Reading a nanobody interface on nickel superoxide dismutase

A phenylalanine stands out at this site, an aromatic ring on a helical surface that is otherwise rich in charged and polar side chains. It belongs to the target, the nickel superoxide dismutase of an Acidimicrobiia bacterium, and the binder is a nanobody. All structures and binding outcomes here are computed, not measured.

Target sequence: MTDESIPDKEGVMRLRRLMKPGRTVHAHCHVPCGIYDPVFAQNAAETVEKMVTQLLELEAPGPDASDADRVAFSQAVTRRVENKEEHAKKVKYELLDVLWTQYFKPAHVERWPDLHDRFFTAGHLATQNMQEISAEKAKALRDVVDEIAAIFHESKK

Starting nanobody: EVQLVESGGGVVQPGRSLRLSCAASGFYVTVYNMHWVRQAPGKGLEWIGNIDIDRNTNYNPSLKSLVTISRDDSTNTLYLQMNSLRAEDTAIYYCARSSPLSPSPSDISAFNYWGKGTLVTVSS

In silico complex, binder last:
Amino acid sequence: MTDESIPDKEGVMRLRRLMKPGRTVHAHCHVPCGIYDPVFAQNAAETVEKMVTQLLELEAPGPDASDADRVAFSQAVTRRVENKEEHAKKVKYELLDVLWTQYFKPAHVERWPDLHDRFFTAGHLATQNMQEISAEKAKALRDVVDEIAAIFHESKK
Amino acid sequence: EVQLVESGGGVVQPGRSLRLSCAASGFYVTVYNMHWVRQAPGKGLEWIGNIDIDRNTNYNPSLKSLVTISRDDSTNTLYLQMNSLRAEDTAIYYCARSSPLSPSPSDISAFNYWGKGTLVTVSS
């Protein structure tokens, strides 16, 4: 998950990921490691919003543009959509496969009665962010992830 | 904890305008459907309208020309603008929250968090 170093006006990136020793193994394994941190979902949701902003700011080539300009535009769109989809999937994984199913317990739902609704809403917003380009839905995704993060931090006190 | 706090109520003369506010905490207004509901003395709850995630608004048809609902995401605040107030608009005004996935925007029984209300009295 390493951002690519591309000279543009916004300092855009993704990705990757790239795997680094000791960083990429933990919170995402199929075996629970006991390390839980909502920052991974928060960073992924922020990346979704940044890609949406950049996608909405791209200028389509005019009717007289060269074939090379049209291909460059298509590549710019494709890279941002792929990065948006990758990070929307990561939001779902970090919220649903890690926090919801491994960290949160029935006692947390008793203390925060709408916790089911928040996770259900977050999953649907992540899917909608894969399917469309919407500033409102990208912000809503980021906001619901921040709500869940706030509950996570309160639950540890 | 989820909290909704209405303000801006008071005594107002007929024909005037009034804007009510609802400060939300414990959640972001951008994620949920946000509603205004009122209750006149001796009457049942009357849904006024809502605003959804995409900022689409729906209104009770009987009130549609008299009210406007908006929200300010930066202050996490819901607003109700009321115009040409009449004596029958005297009521306690509540803001409420519902799931964005709820199938019916006007089904008050589905609203899961409510404010304490603010009283608006329209009298000469």

Numbering runs sequentially along each chain and follows no antibody scheme. Each variant is built on, and compared with, the best design so far, called the template.

We begin with D54S and R97Y. Binder D54, in CDR2, forms a salt bridge with target K137, while R97, in CDR3, pairs with target D114 and lies near the like charge of R118. The mutations probably leave the binder holding less tightly, by prediction, so the template stays. No reliable pose emerges, but giving up both charge pairs is a plausible cost.

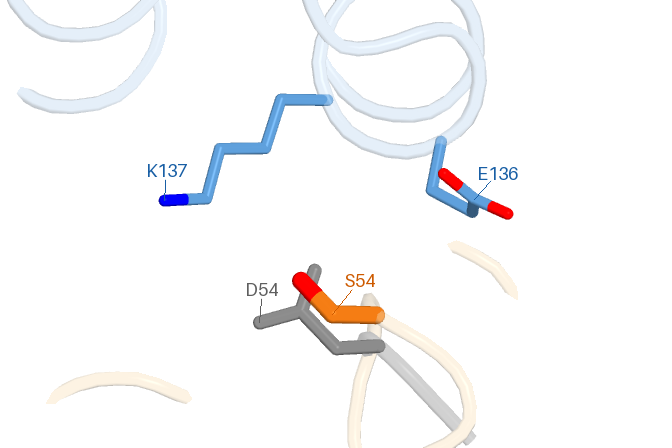
D54S beside target E136 and K137, with the old side chain in gray, the new one in orange and target residues in blue. These views use one predicted model apiece and draw its polar contacts as dashes; a bond that most other predictions lack is treated as absent in the text.

Next come Y28F and P100F. Binder Y28, in CDR1, rests against target D143 and E147, with a backbone hydrogen bond to E147, and P100, in CDR3, meets target T121. In the calculation, the pair appears to boost binding, and this variant becomes the template. F28 keeps the tyrosine's contacts, so they do not need the hydroxyl. F100 reaches beyond T121 to target L125 and Q128. The added packing may explain the gain, though neither mutation is tested alone.

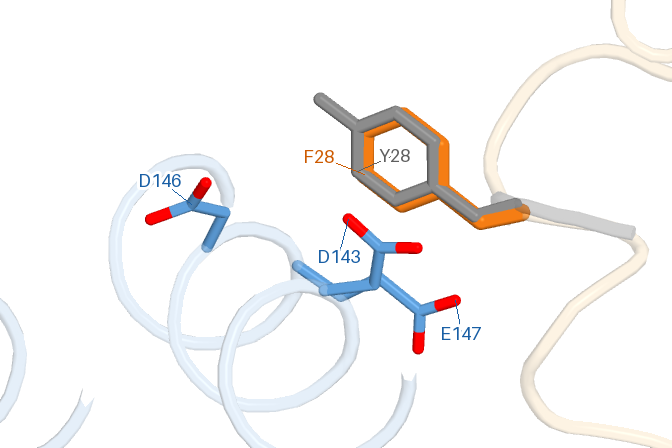
Y28F with target D143, D146 and E147.

Now take F28Y with L101F. Binder F28 lies against target D143 and E147, and L101, in CDR3, touches target F120 and H124. With these mutations, the binder is predicted to hold the target far less firmly, and neither is kept. There is no dependable pose to inspect. Since the starting design accommodates Y28, one suspicion is that adjacent phenylalanines at 100 and 101 crowd each other.

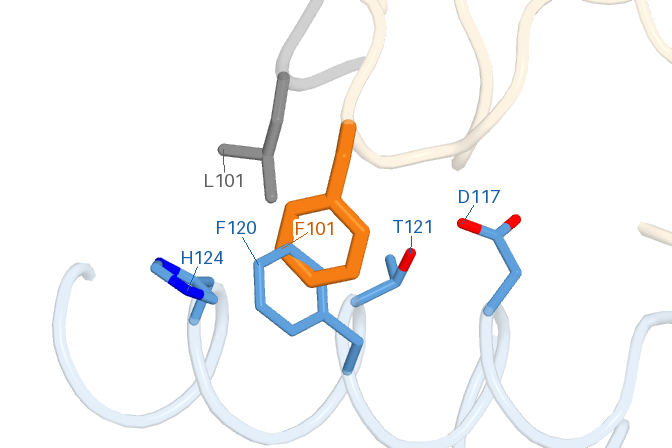
L101F overlaid on the template's pose, with target D117, F120, T121 and H124.

Another variant pairs F28Y, at that same acidic patch, with V31H. Binder V31, in CDR1, nestles against target A140, D143 and V144. In terms of predicted binding, this is a large step backward from the template. The complex cannot be modelled with confidence, but histidine may be too bulky and polar for a spot lined by alanine and valine.

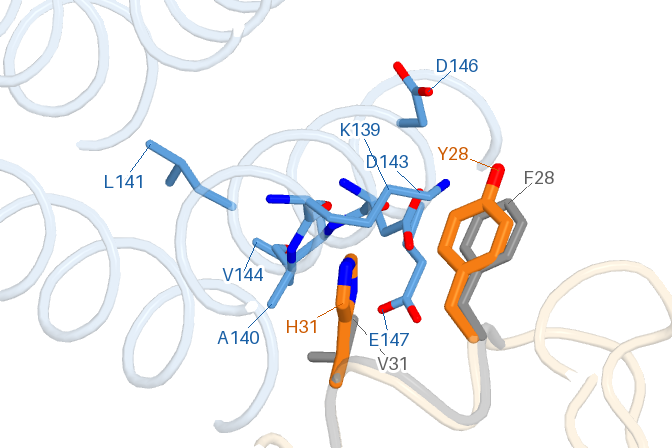
V31H and F28Y overlaid on the template's pose, near target A140, D143, V144 and E147.

Consider F100P with L101F. Binder F100 covers target T121, L125 and Q128, while L101 meets F120 and H124. The prediction is that these mutations leave the binder gripping more tightly, and the variant becomes the template, carrying F28, P100 and F101. The restored proline touches only T121, but F101 spans target F120, T121, H124, L125 and Q128. One ring now reaches both the target's aromatic residues and the surface that F100 covered. This fits the idea that the patch has room for a single phenylalanine, although the earlier variant with rings at both positions also carried Y28.

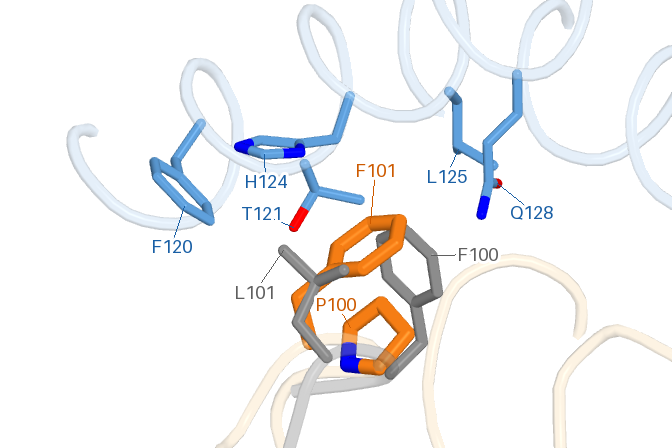
L101F and F100P with target F120, T121, H124, L125 and Q128.

R97K and S99Y both fall in CDR3. Binder R97 makes the salt bridge to target D114, and S99 only grazes target T121. As computed, the pair appears to compromise binding severely, and the template is unchanged. No trustworthy pose results. Lysine keeps the charge but may lack arginine's reach and hydrogen bonding geometry, or tyrosine may not fit where serine sat.

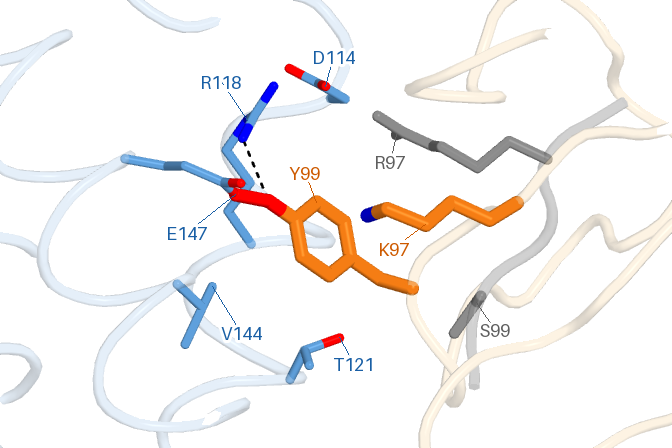
S99Y and R97K with target residues including D114, R118 and T121.

F27N and S99R alter residues at the margin of the contact. Binder F27, in CDR1, brushes target R118 and E147, much as S99 brushes T121. With these mutations, the binder is expected to hold far less firmly, and its placement becomes uncertain. Such light contacts do not explain the loss. F27 may support the shape of its own loop, or arginine may be too large at 99.

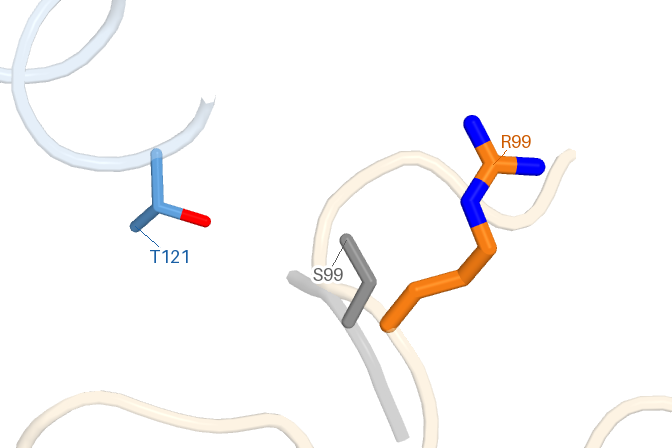
S99R overlaid on the template's pose, with target T121.

Turn to R97N and F101Q. Binder R97 pairs with target D114, and F101 lies across the helix from F120 to Q128. For modelled binding, the variant falls well behind the template and yields no convincing pose. Asparagine cannot form a salt bridge, and glutamine lacks a broad nonpolar face, so either could be responsible.

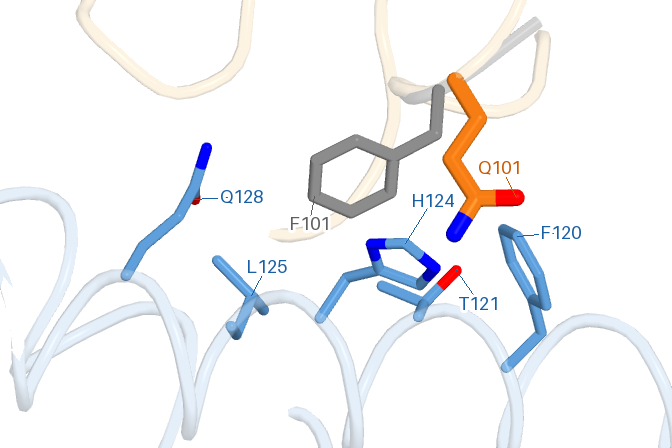
F101Q overlaid on the template's pose, with target F120, T121, H124, L125 and Q128.

G26Q and Y32H both lie in CDR1. The backbone of binder G26 hydrogen bonds to target R118, and Y32 both leans on and hydrogen bonds to target E147. These mutations are predicted to leave the binder attached much less tightly, with no settled pose. Glycine may permit a backbone shape that glutamine resists, and the shorter histidine may fall short of E147.

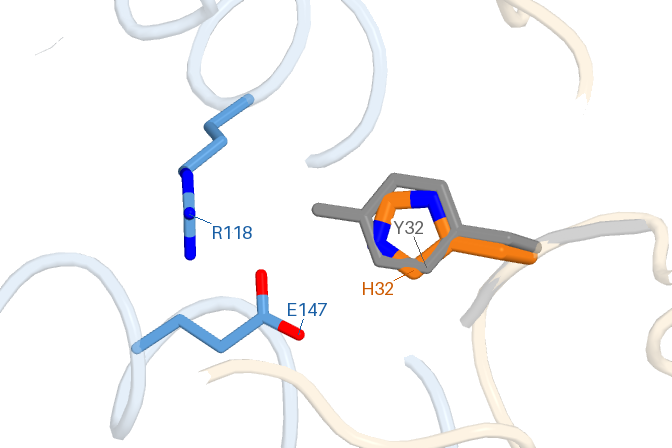
Y32H overlaid on the template's pose, with target R118 and E147.

F28L and F101L exchange rings for leucines, one against target D143 and E147 and the other on the patch around target H124. In the model, this appears to weaken binding sharply, and no reliable complex forms. Hydrophobic character alone seems insufficient. Earlier templates do dock with L101, so the loss may come from position 28 or from trimming both side chains together.

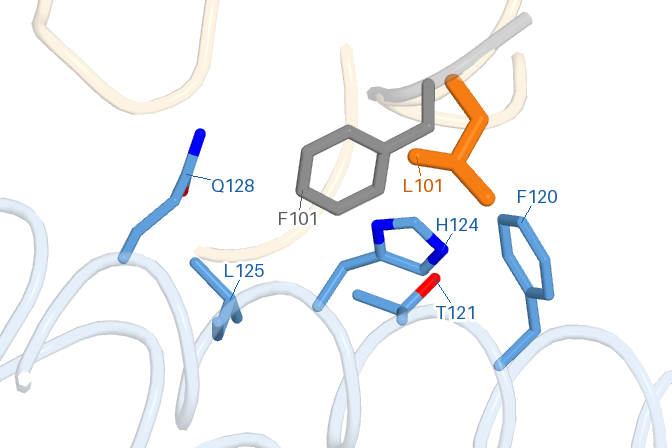
F101L overlaid on the template's pose, with target F120, T121, H124, L125 and Q128.

F28I and R97N change the binder's ring beside target D143 and E147 and its charged partner for target D114. With both in place, the computed hold on the target is far weaker, and the pose is unresolved. A branched isoleucine may pack less well than a flat ring, and asparagine again removes the charge.

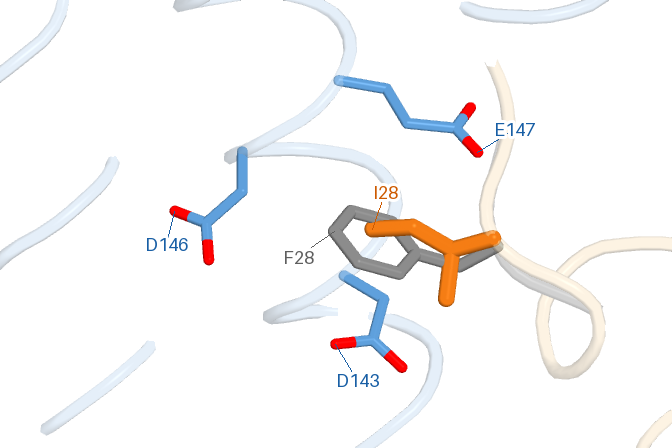
F28I with target D143, D146 and E147.

Now consider F27K and D54N. Binder F27 lightly touches target R118 and E147, while D54 pairs with target K137 close to the like charge of E136. In predicted binding, this is a long step back from the template. K27 settles against target D143, and N54 merely skims S134, E136 and K137, without the salt bridge. Elsewhere, binder G26 and F28 lose their backbone hydrogen bonds, and F28 leaves D143. These knock-on losses suggest that F27 helps position CDR1.

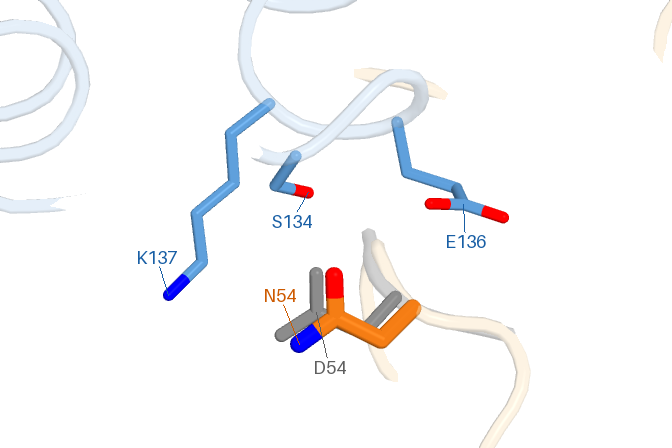
D54N with target S134, E136 and K137.

F27N and F28K replace neighbouring binder rings, the first skirting target R118 and E147, the second resting on D143 and E147. The modelled result is a binder that holds much less tightly. N27 still grazes E147, and K28 keeps the backbone hydrogen bond and the D143 contact but no longer packs against E147. Lysine gains no salt bridge despite its acidic surroundings, so its charge apparently does not repay the loss of the rings.

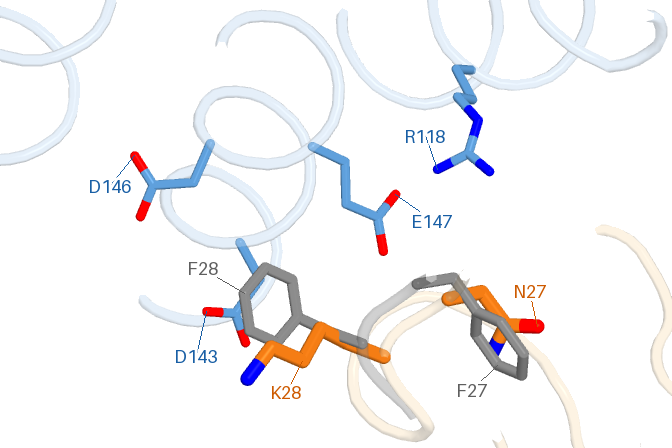
F28K and F27N with target R118, D143, D146 and E147.

In CDR3, F101D accompanies Y113F. Binder F101 covers the patch around target H124, and Y113 rests on target D114. By the calculation, the pair appears to damage binding badly, leaving no credible pose. Burying a carboxylate against target F120 and L125 is likely to be costly, though the effect of removing the tyrosine hydroxyl cannot be separated out.

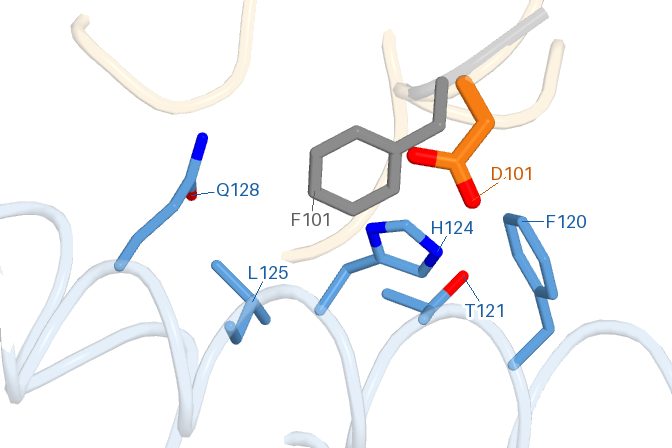
F101D overlaid on the template's pose, with target F120, T121, H124, L125 and Q128.

Take F28H with I53V. Binder F28 sits on target D143 and E147, and I53, in CDR2, makes glancing contact with target L125, Q128, E136 and K137. With these mutations, the binder is predicted to hold far less firmly. H28 keeps the phenylalanine's contacts and V53 remains peripheral, but binder Y32 loses both its hydrogen bond and its packing with E147. A small shift of CDR1 may be the cause, and either mutation could produce it.

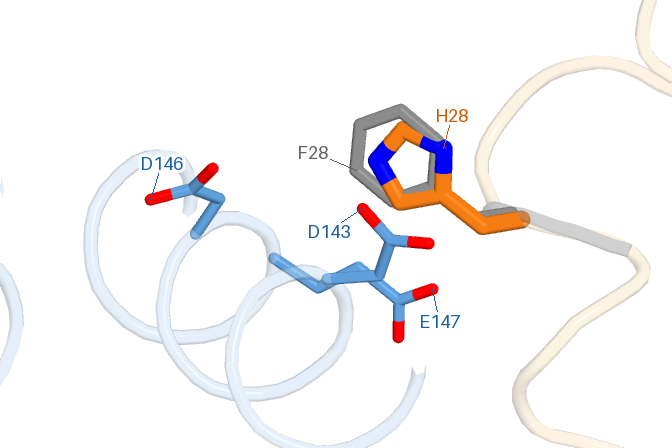
F28H with target D143, D146 and E147.

T30Y and P100L enlarge two binder residues: T30, in CDR1, which hydrogen bonds to target D143, and P100, which touches target T121. In terms of computed binding, the variant ranks far below the template, and no firm pose is found. Tyrosine may overshoot the threonine's hydrogen bond, while leucine may crowd binder F101.

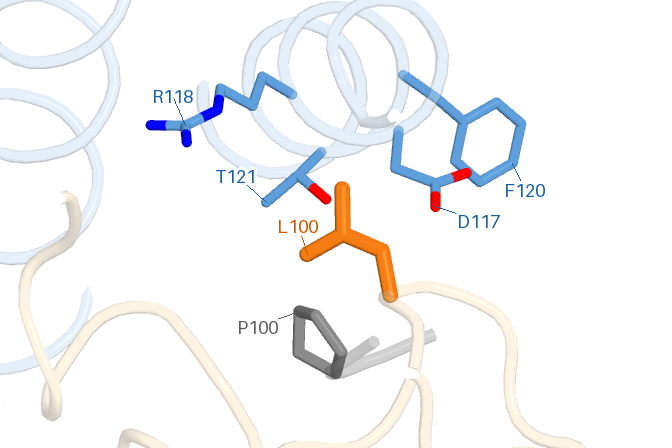
P100L overlaid on the template's pose, with target D117, R118, F120 and T121.

The best design overall is therefore the template that differs from the start by Y28F and L101F. It is predicted to bind far better than the starting nanobody, with moderate confidence in the modelled interface.

Final nanobody: EVQLVESGGGVVQPGRSLRLSCAASGFFVTVYNMHWVRQAPGKGLEWIGNIDIDRNTNYNPSLKSLVTISRDDSTNTLYLQMNSLRAEDTAIYYCARSSPFSPSPSDISAFNYWGKGTLVTVSS

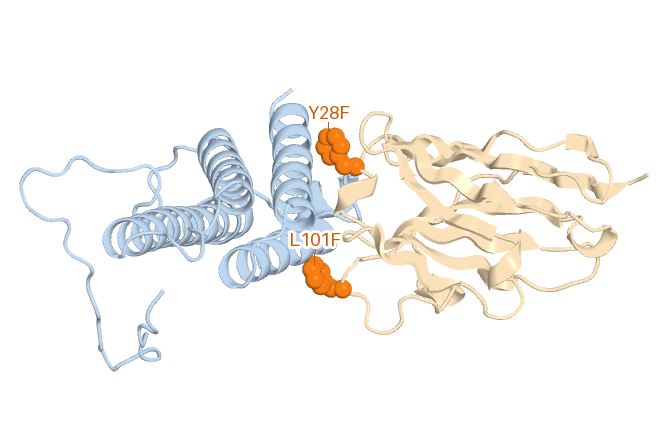
The whole final complex, with the target in pale blue, the binder in pale orange and the side chains that differ from the start as orange spheres.

The predictions favor one large aromatic side chain from CDR3 on the target patch formed by F120, T121, H124, L125 and Q128, best supplied by F101 beside a compact P100. Along target A140 to E147, they favor phenylalanine at binder position 28, a small nonpolar V31, and hydrogen bonds from T30 and Y32. Around these, the preferred design keeps binder D54 paired with target K137, R97 and Y113 against target D114, and the G26 backbone bonded to target R118, with F27 possibly bracing CDR1.

The predictions disfavor polar or charged residues at binder positions 27 and 101, aliphatic or basic replacements at 28, extra bulk at 30, 31 or 99, large side chains at both 100 and 101, and loss of the salt bridges. Because every variant changes two residues at once, these preferences for single positions remain inferences.